Student: The target is an Hpt domain-containing protein from an unclassified Glaciimonas: MNLARNNEMDERAIDLDILREFVGDDADILKHFLGRFFDALRTGMLNMRSMILLEQWTEVSALVHTLKTSALAIGAVKFATLCGAIEKLAALPLTCESEIDPRKILIQELNRSFIDVENAVNDVLPLVAPRWSTNES

The starting nanobody is: EVQLLESGGGLVQPGGSLRLSCAASGRLSGALSVAWFRQAPGKERELVSEIFNDGSIDYADSVKGRFTISRDNSKNTLYLQMNSLKPEDTAVYYCNAFTAGYDPAGVYWGQGTLVTVSS

A model of the two together, with the target as the first chain:
């Protein structure tokens, strides 16, 4: 494993090489678990919306902790970094209510990163994946 | 940490039935989904059936109407009832649990149990 960093933030929204380290190189297995990790992220984003509306920031902090781990499994590093930042801010008492809430700014950035992840996953996973082959390979 | 152990494989004639079991060491009810996969000789591993934590179930087209997936949370066990077996069902069958980011590993496999459908 090498650190191909830093300077050029070619932020790929996902990185299938990272997922291959978890589940191996079998193409059907890879696509299956990419879909399952993404479904976990999508469900988490929906649930978080309700928690934010109810100002349940302790629950938001716990939720983004699990989203961070799922995002790292598919190499969604920007999304995971935002999850980590939200996790820390949501765990702290917030003392102001009349000005810009830095947690909500990070939530907006997370939503944008999620769209990038969704688009990248949709480029790899068709909505209906064939279960049987009609061609070679 | 989930350990999965399949049992119930064996040799059966076409048209026969088998019931596979997968005993788990961790709570399967905490998984986001549990599934059976299979790998036939010389082929890639494929999904057979999956139960999601909301209770919804998917089946591969090739097994619909013949196979039934189920789970018993009190026994922490996943089952696959296989009826009307065909030679094409010959494979190693694997139990799988998907826990996502609730557990550092996220994906757990059993070691597999062999099903052979042959005259």
């Amino acid at each position: 494993m090498n650190l191909a960093r830093n300077n050029e933030m070619d932020e790929r929204a996902i990185d299938l090489d990272i997922l291959r380290e978890f589940v191996g190189d079998d193409a059907d297995i890879l696509k299956h678990f990419l879909g399952r990790f993404f479904d976990a992220l999508r469900t988490g984003m929906l649930n978080m919306r309700s928690m934010i509306l109810l100002e349940q920031w302790t629950e938001v902090s716990a939720l983004v902790h699990t989203l961070k781990t799922s995002a790292l499994a598919i190499g969604a590093v920007k999304f995971a970094t935002l999850c980590g930042a939200i996790e820390k801010l949501a765990a702290l008492p917030l003392t102001c209510e009349s000005e810009i809430d830095p947690r909500k700014i990070l939530i907006q950035e997370l939503n944008r990163s999620f769209i990038d992840v969704e688009n990248a996953v949709n480029d790899v996973l068709p909505l209906v994946a064939p279960r049987w082959s009609t061609n070679e390979s | 940490e989930v350990q999965l152990l399949e049992s119930g494989g064996g040799l059966v004639q076409p048209g026969g039935s088998l019931r596979l079991s997968c005993a788990a060491s961790g709570r399967l009810s905490g998984a986001l989904s549990v599934a059976w996969f299979r790998q036939a000789p010389g082929k890639e591993r494929e999904l057979v059936s999956e139960i999601f934590n909301d209770g919804s179930i998917d089946y591969a087209d090739s097994v619909k109407g013949r196979f039934t997936i189920s789970r018993d949370n009190s026994k922490n066990t996943l089952y696959l009832q296989m009826n009307s077996l065909k030679p094409e069902d010959t494979a190693v069958y694997y139990c799988n649990a998907f826990t996502a980011g609730y557990d550092p590993a996220g994906v757990y496999w059993g070691q597999g149990t062999l099903v052979t459908v042959s005259s």

How does it sit?

Tutor: Structures and binding effects here are computed estimates, untested by experiment. Numbering runs sequentially along each chain. The binder covers a mostly helical surface. Its framework F37, R45, L47 and W109 meet the target's I29, H32 and F33. In CDR2, E50 forms a salt bridge with target R36, and F52 lies against that arginine. In CDR3, F98 and V107 cover target F33 and F37, while G101's backbone hydrogen-bonds to target S70.

Student: Will F52H, F98A and Y102F let it engage more strongly?

Tutor: No, about as strongly, by prediction, so the start remains the parent. Alanine 98 keeps target F33 but loses R36 and F37. Histidine 52 adds a hydrogen bond to target R36, and position 102 leaves target T66. The pose shifts, with binder L32 reaching target F37 and binder D58 pairing with target R36, which may compensate.

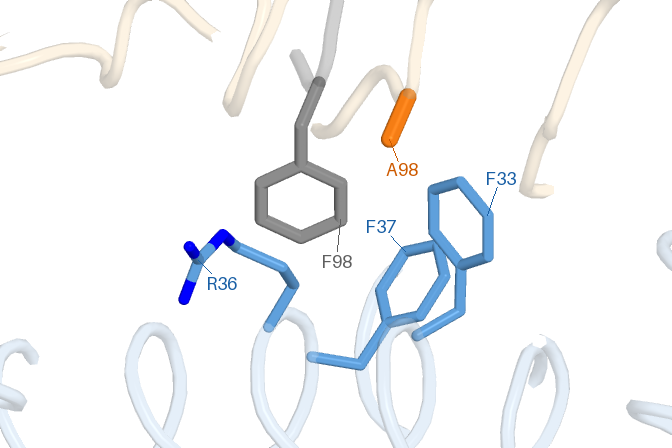
F98A beside target F33, R36 and F37, with the old side chain gray, the new orange and the target blue. Dashes in these pictures mark polar contacts in a single prediction; the text follows the consensus of the predictions, so the two can differ.

Student: Do S33N and F98Y make a better or a worse binder?

Tutor: A far worse one, as modelled. CDR1's S33 only grazes target R36, while F98 lies against target F33, R36 and F37. A hydroxyl may suit that largely greasy patch poorly, but no reliable pose emerges.

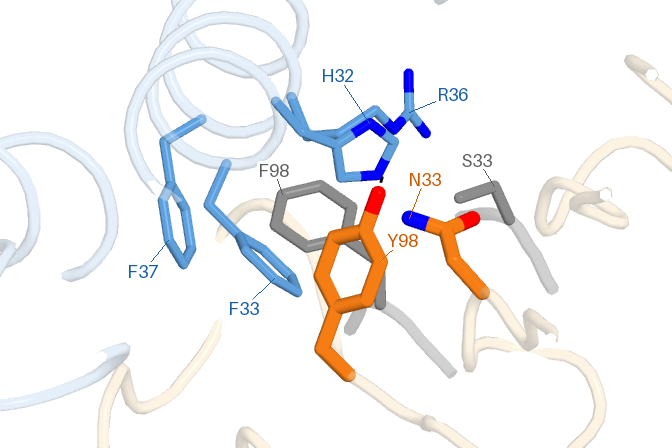
F98Y and S33N near target H32, F33, R36 and F37.

Student: Do G30S, L32N and T99I help or hurt?

Tutor: They are predicted to help, and this design becomes the parent. Binder positions 30 and 99 make no lasting contact, and 32 skims target A40 either way. The contacts don't explain the gain.

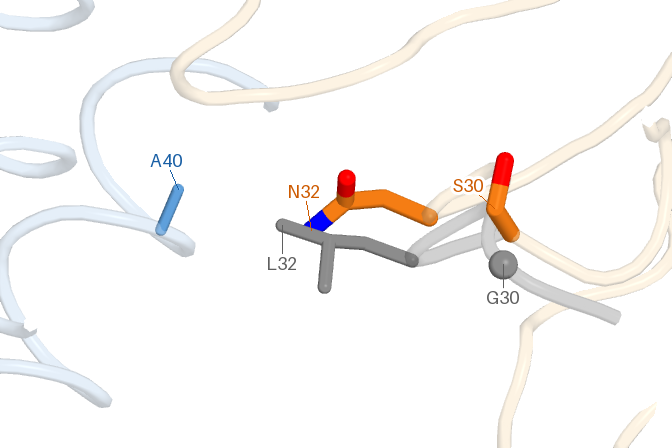
L32N and G30S with target A40.

Student: With D58A, F98P and Y102H, is binding stronger or weaker?

Tutor: Far weaker in prediction, with no dependable pose. The changes remove D58's salt bridge to target R131 and F98's central ring, and proline may also distort CDR3.

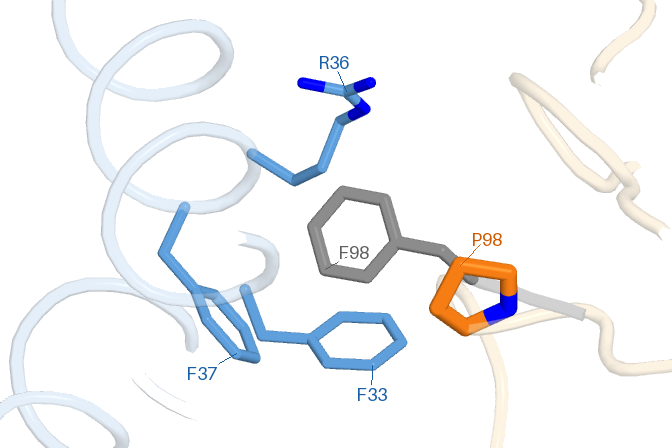
F98P laid onto the parent's pose, near target F33, R36 and F37.

Student: Will F52Y and Y102F strengthen engagement?

Tutor: No, it is expected to be much weaker. Tyrosine 52 adds a hydrogen bond to target R36 but loses contact with R131, while position 102 still only brushes target T69. That hardly accounts for so large a drop.

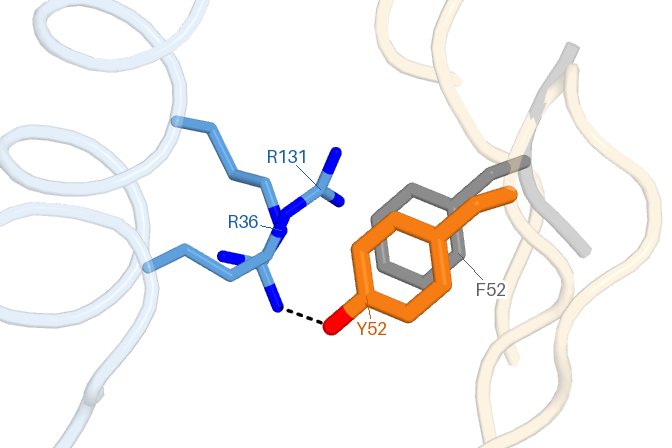
F52Y with target R36 and R131.

Student: Is the binder better or worse with L28I and A105P?

Tutor: Better, by prediction, and both carry forward. Position 28 stays off the interface. In CDR3, A105 meets target F22, whereas proline also reaches F37 and T69. Binder Y102 and D103 gain contacts with target T69, though the bond to S70 goes. Proline's ring may fill space and stiffen the loop, but its effect isn't isolated.

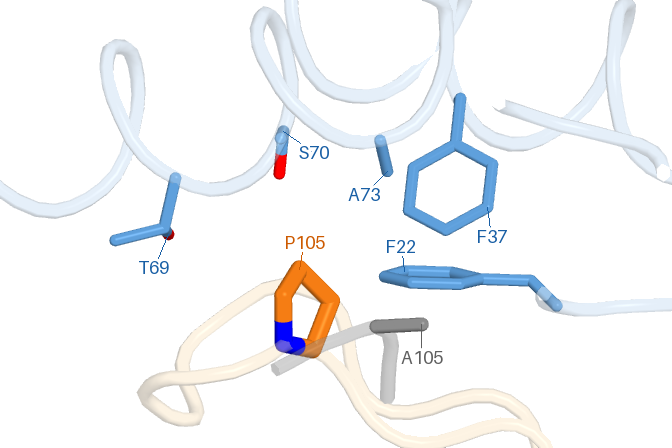
A105P among target F22, F37, T69, S70 and A73.

Student: Do D54Q, Y102R and D103N help or hurt?

Tutor: They help in the model, giving the next parent. Position 54 has no stable contact. Positions 102 and 103 give up hydrogen bonds to target T69 and H65 respectively, while G101 regains its bond to target S70. That bond or the more positive charge might contribute.

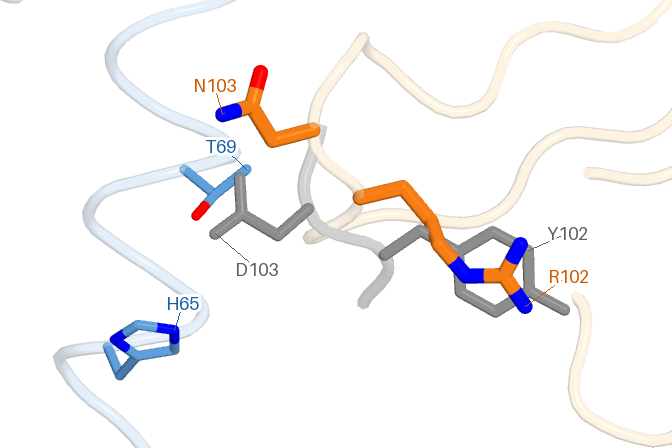
D103N and Y102R beside target H65 and T69.

Student: Which word fits F52Y with A100V: stronger or weaker?

Tutor: Weaker, as computed. Tyrosine again hydrogen-bonds to target R36. Valine 100 only skims target A40, T66 and S70, and G101's bond to S70 disappears, perhaps because the larger side chain nudges the loop.

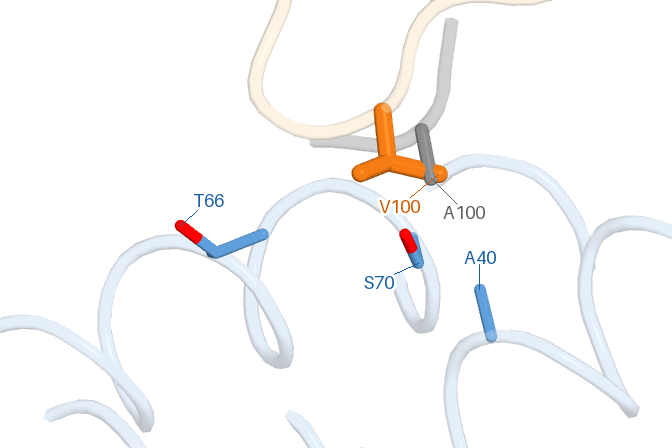
A100V near target A40, T66 and S70.

Student: Will E50Q, F52W and F98M give a firmer hold?

Tutor: No, a far weaker one is predicted, without a trustworthy pose. All three parent residues meet target R36. Glutamine lacks the charge for the salt bridge, tryptophan needs more room, and methionine offers no flat ring. Any of these could matter.

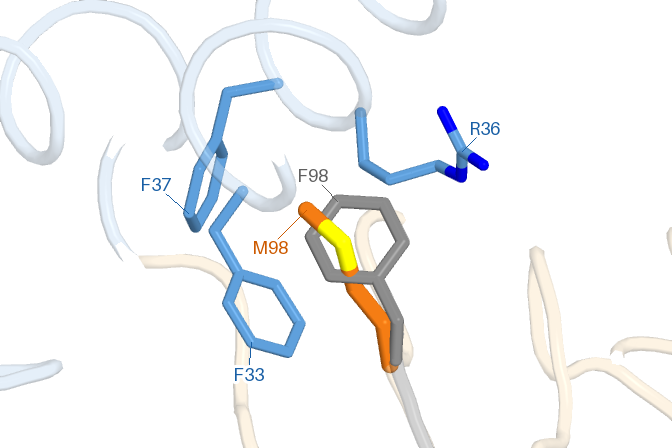
F98M laid onto the parent's pose, beside target F33, R36 and F37.

Student: Do F52E, G101L and N103Q make it better or worse?

Tutor: Far worse, by prediction. E52 gains a salt bridge to target R36, but L101 loses the bond to target S70, and Q103 leaves target T69. Binder P105 and V107 also lose target F22 and F37 respectively, suggesting a less snug CDR3.

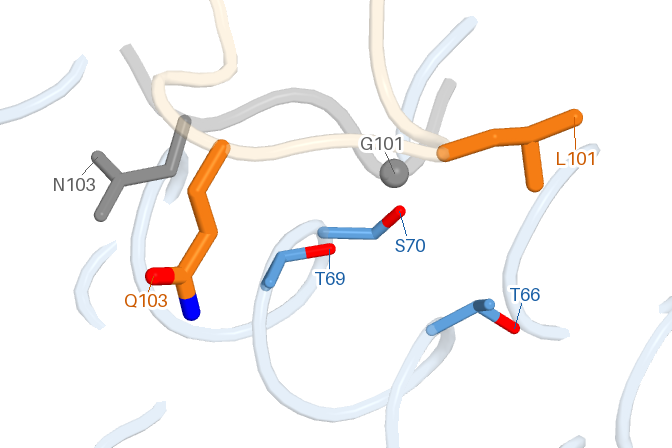
G101L and N103Q with target T66, T69 and S70.

Student: Do N32I, F98I and P105F help or hurt?

Tutor: They hurt badly in the model. The pose shifts: I32 reaches target F37, I98 loses target F33 and R36, and F105 trades target F22 for T69. Hydrophobic character alone seems insufficient without the matching shape.

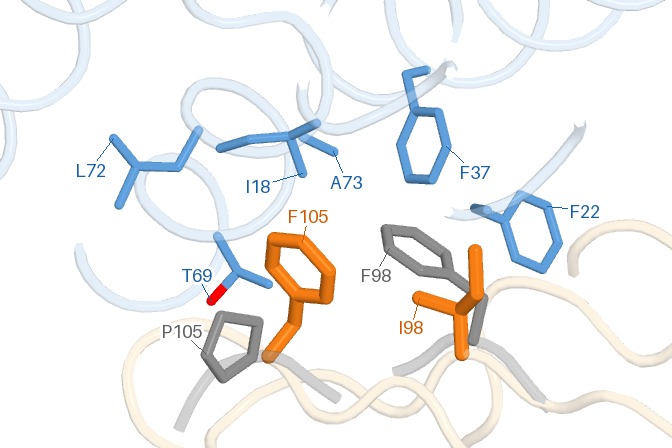
P105F and F98I near target F22, F37, T69 and A73, with the parent laid onto the new pose.

Student: Stronger or weaker with S33M, N96H and G101M?

Tutor: Much weaker, by prediction. In the parent, S33 grazes target R36, N96 rests on target F33, and G101 bonds to target S70. Larger side chains may crowd these spots, though there is no credible pose to check.

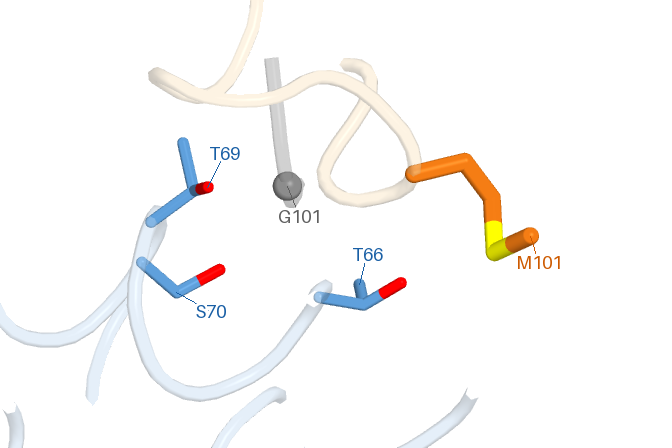
G101M laid onto the parent's pose, near target T66, T69 and S70.

Student: Will S33N, F52L and N103D let it engage more strongly?

Tutor: No, less strongly in the model. Binder position 33 still grazes target R36, and leucine covers that arginine less than phenylalanine does. D103 settles against target T69, but P105 loses target F22 and A73, possibly a poor trade.

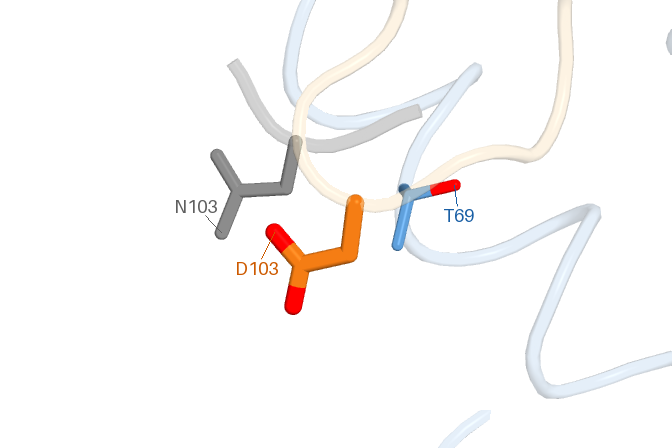
N103D beside target T69.

Student: Is it a better or worse binder with A100L and R102K?

Tutor: Far worse, as computed. Leucine presses against target F37 and A40, whereas alanine only brushes A40 and S70, and lysine skims target T69 as arginine does. G101 loses its bond to target S70, so the bulk may displace the loop.

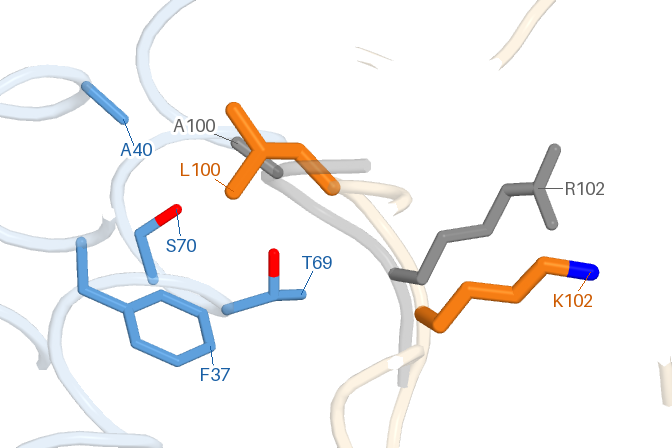
A100L and R102K with target F37, A40, T69 and S70.

Student: Do F98N and P105V help or hurt?

Tutor: They are expected to hurt greatly, and the design's placement is uncertain. Asparagine puts a small polar group where the parent's ring covers target F33, R36 and F37. Valine removes proline's backbone constraint beside target F22 and A73. Either change could loosen the hydrophobic fit.

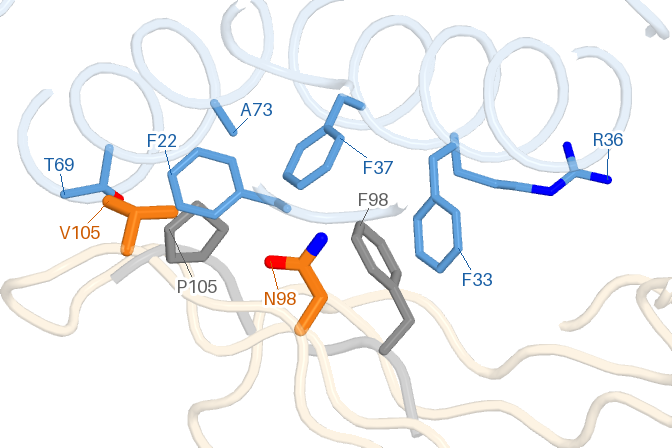
F98N and P105V near target F22, F33, R36, F37 and A73.

Student: Is binding stronger or weaker with A100H, R102T and V107M?

Tutor: Far weaker, as modelled. H100 lies against target F37 and A40 and hydrogen-bonds to S70, M107 adds target F22 to valine's contacts, and T102 still brushes target T69. Contacts grow, so they don't explain the loss.

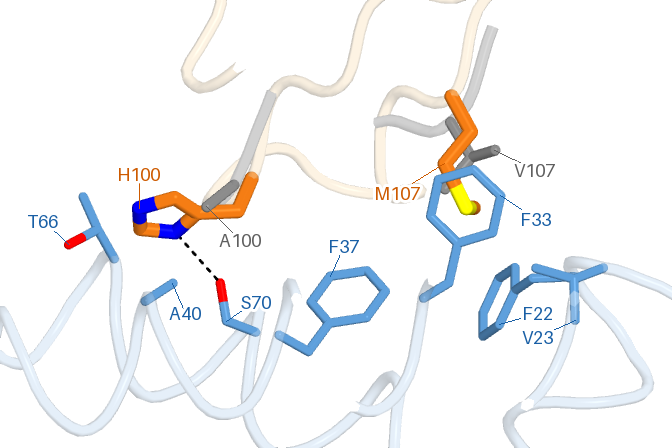
V107M and A100H among target F22, V23, F33, F37, A40 and S70.

Student: Will E50L, N96M and P105V let the binder hold the target more tightly?

Tutor: No, much less tightly, by prediction. Leucine cannot replace E50's salt bridge to target R36, methionine needs more room than N96 beside target F33, and valine replaces the proline resting on target F22 and A73. With no reliable pose, these remain possible causes only.

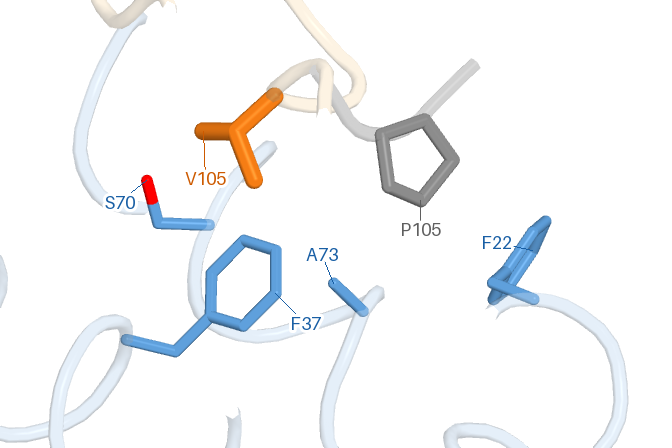
P105V laid onto the parent's pose, near target F22, F37, S70 and A73.

Student: Do F98Y, A100S and G101H give a better or a worse binder?

Tutor: A far worse one, as computed, and its pose is unresolved. Tyrosine again adds a hydroxyl near target F33 and F37, serine adds another where alanine skims target A40 and S70, and histidine replaces the glycine that bonds to S70. Added polarity or an altered loop shape might be responsible.

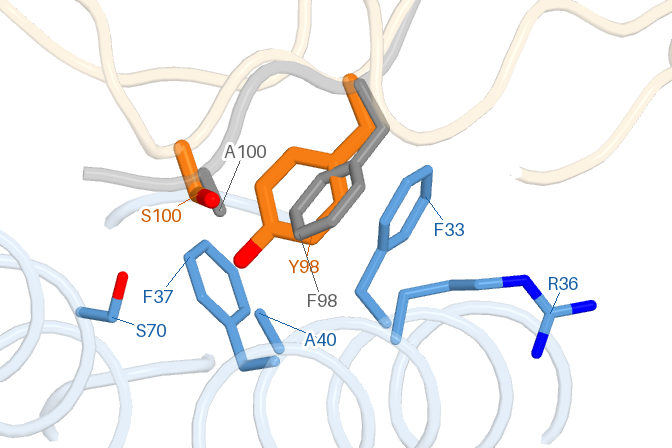
F98Y and A100S laid onto the parent's pose, beside target F33, R36, F37, A40 and S70.

Student: Which design comes out best overall?

Tutor: The one carrying L28I, G30S, L32N, D54Q, T99I, Y102R, D103N and A105P. It is predicted to bind far better than the start, and its interface is modelled with confidence. Its sequence is: EVQLLESGGGLVQPGGSLRLSCAASGRISSANSVAWFRQAPGKERELVSEIFNQGSIDYADSVKGRFTISRDNSKNTLYLQMNSLKPEDTAVYYCNAFIAGRNPPGVYWGQGTLVTVSS

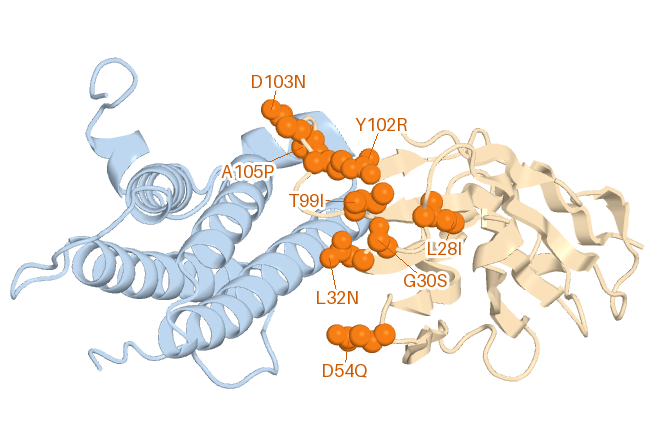
The whole final complex, with the target pale blue, the binder pale orange and the side chains that differ from the start as orange spheres.

Student: So what does this target want from a binder?

Tutor: The predictions favor a closely fitted hydrophobic cover for target F22, V23, F33 and F37, supplied by binder F98, P105 and V107, with N96 also resting on target F33. Framework F37, R45, L47 and W109 extend that cover over target I29 and H32. For target R36, they favor a negative charge at binder position 50 and phenylalanine's flat ring at 52. Near target S70, they favor small residues, A100 and G101, although one design improves while losing glycine's hydrogen bond. Binder positions 102 and 103 touch only lightly and accept polar side chains.

They argue against bulk at binder positions 96, 100 and 101, removing the charge at 50, and replacing F52, F98 or P105. Every design lacking F98 fares far worse, except the one with A98 and H52, which shifts its pose and stays comparable. The changes always come in groups, so these preferences are inferences. Overall, the predictions favor keeping the fit around the target's phenylalanines and R36 over adding contacts with larger side chains.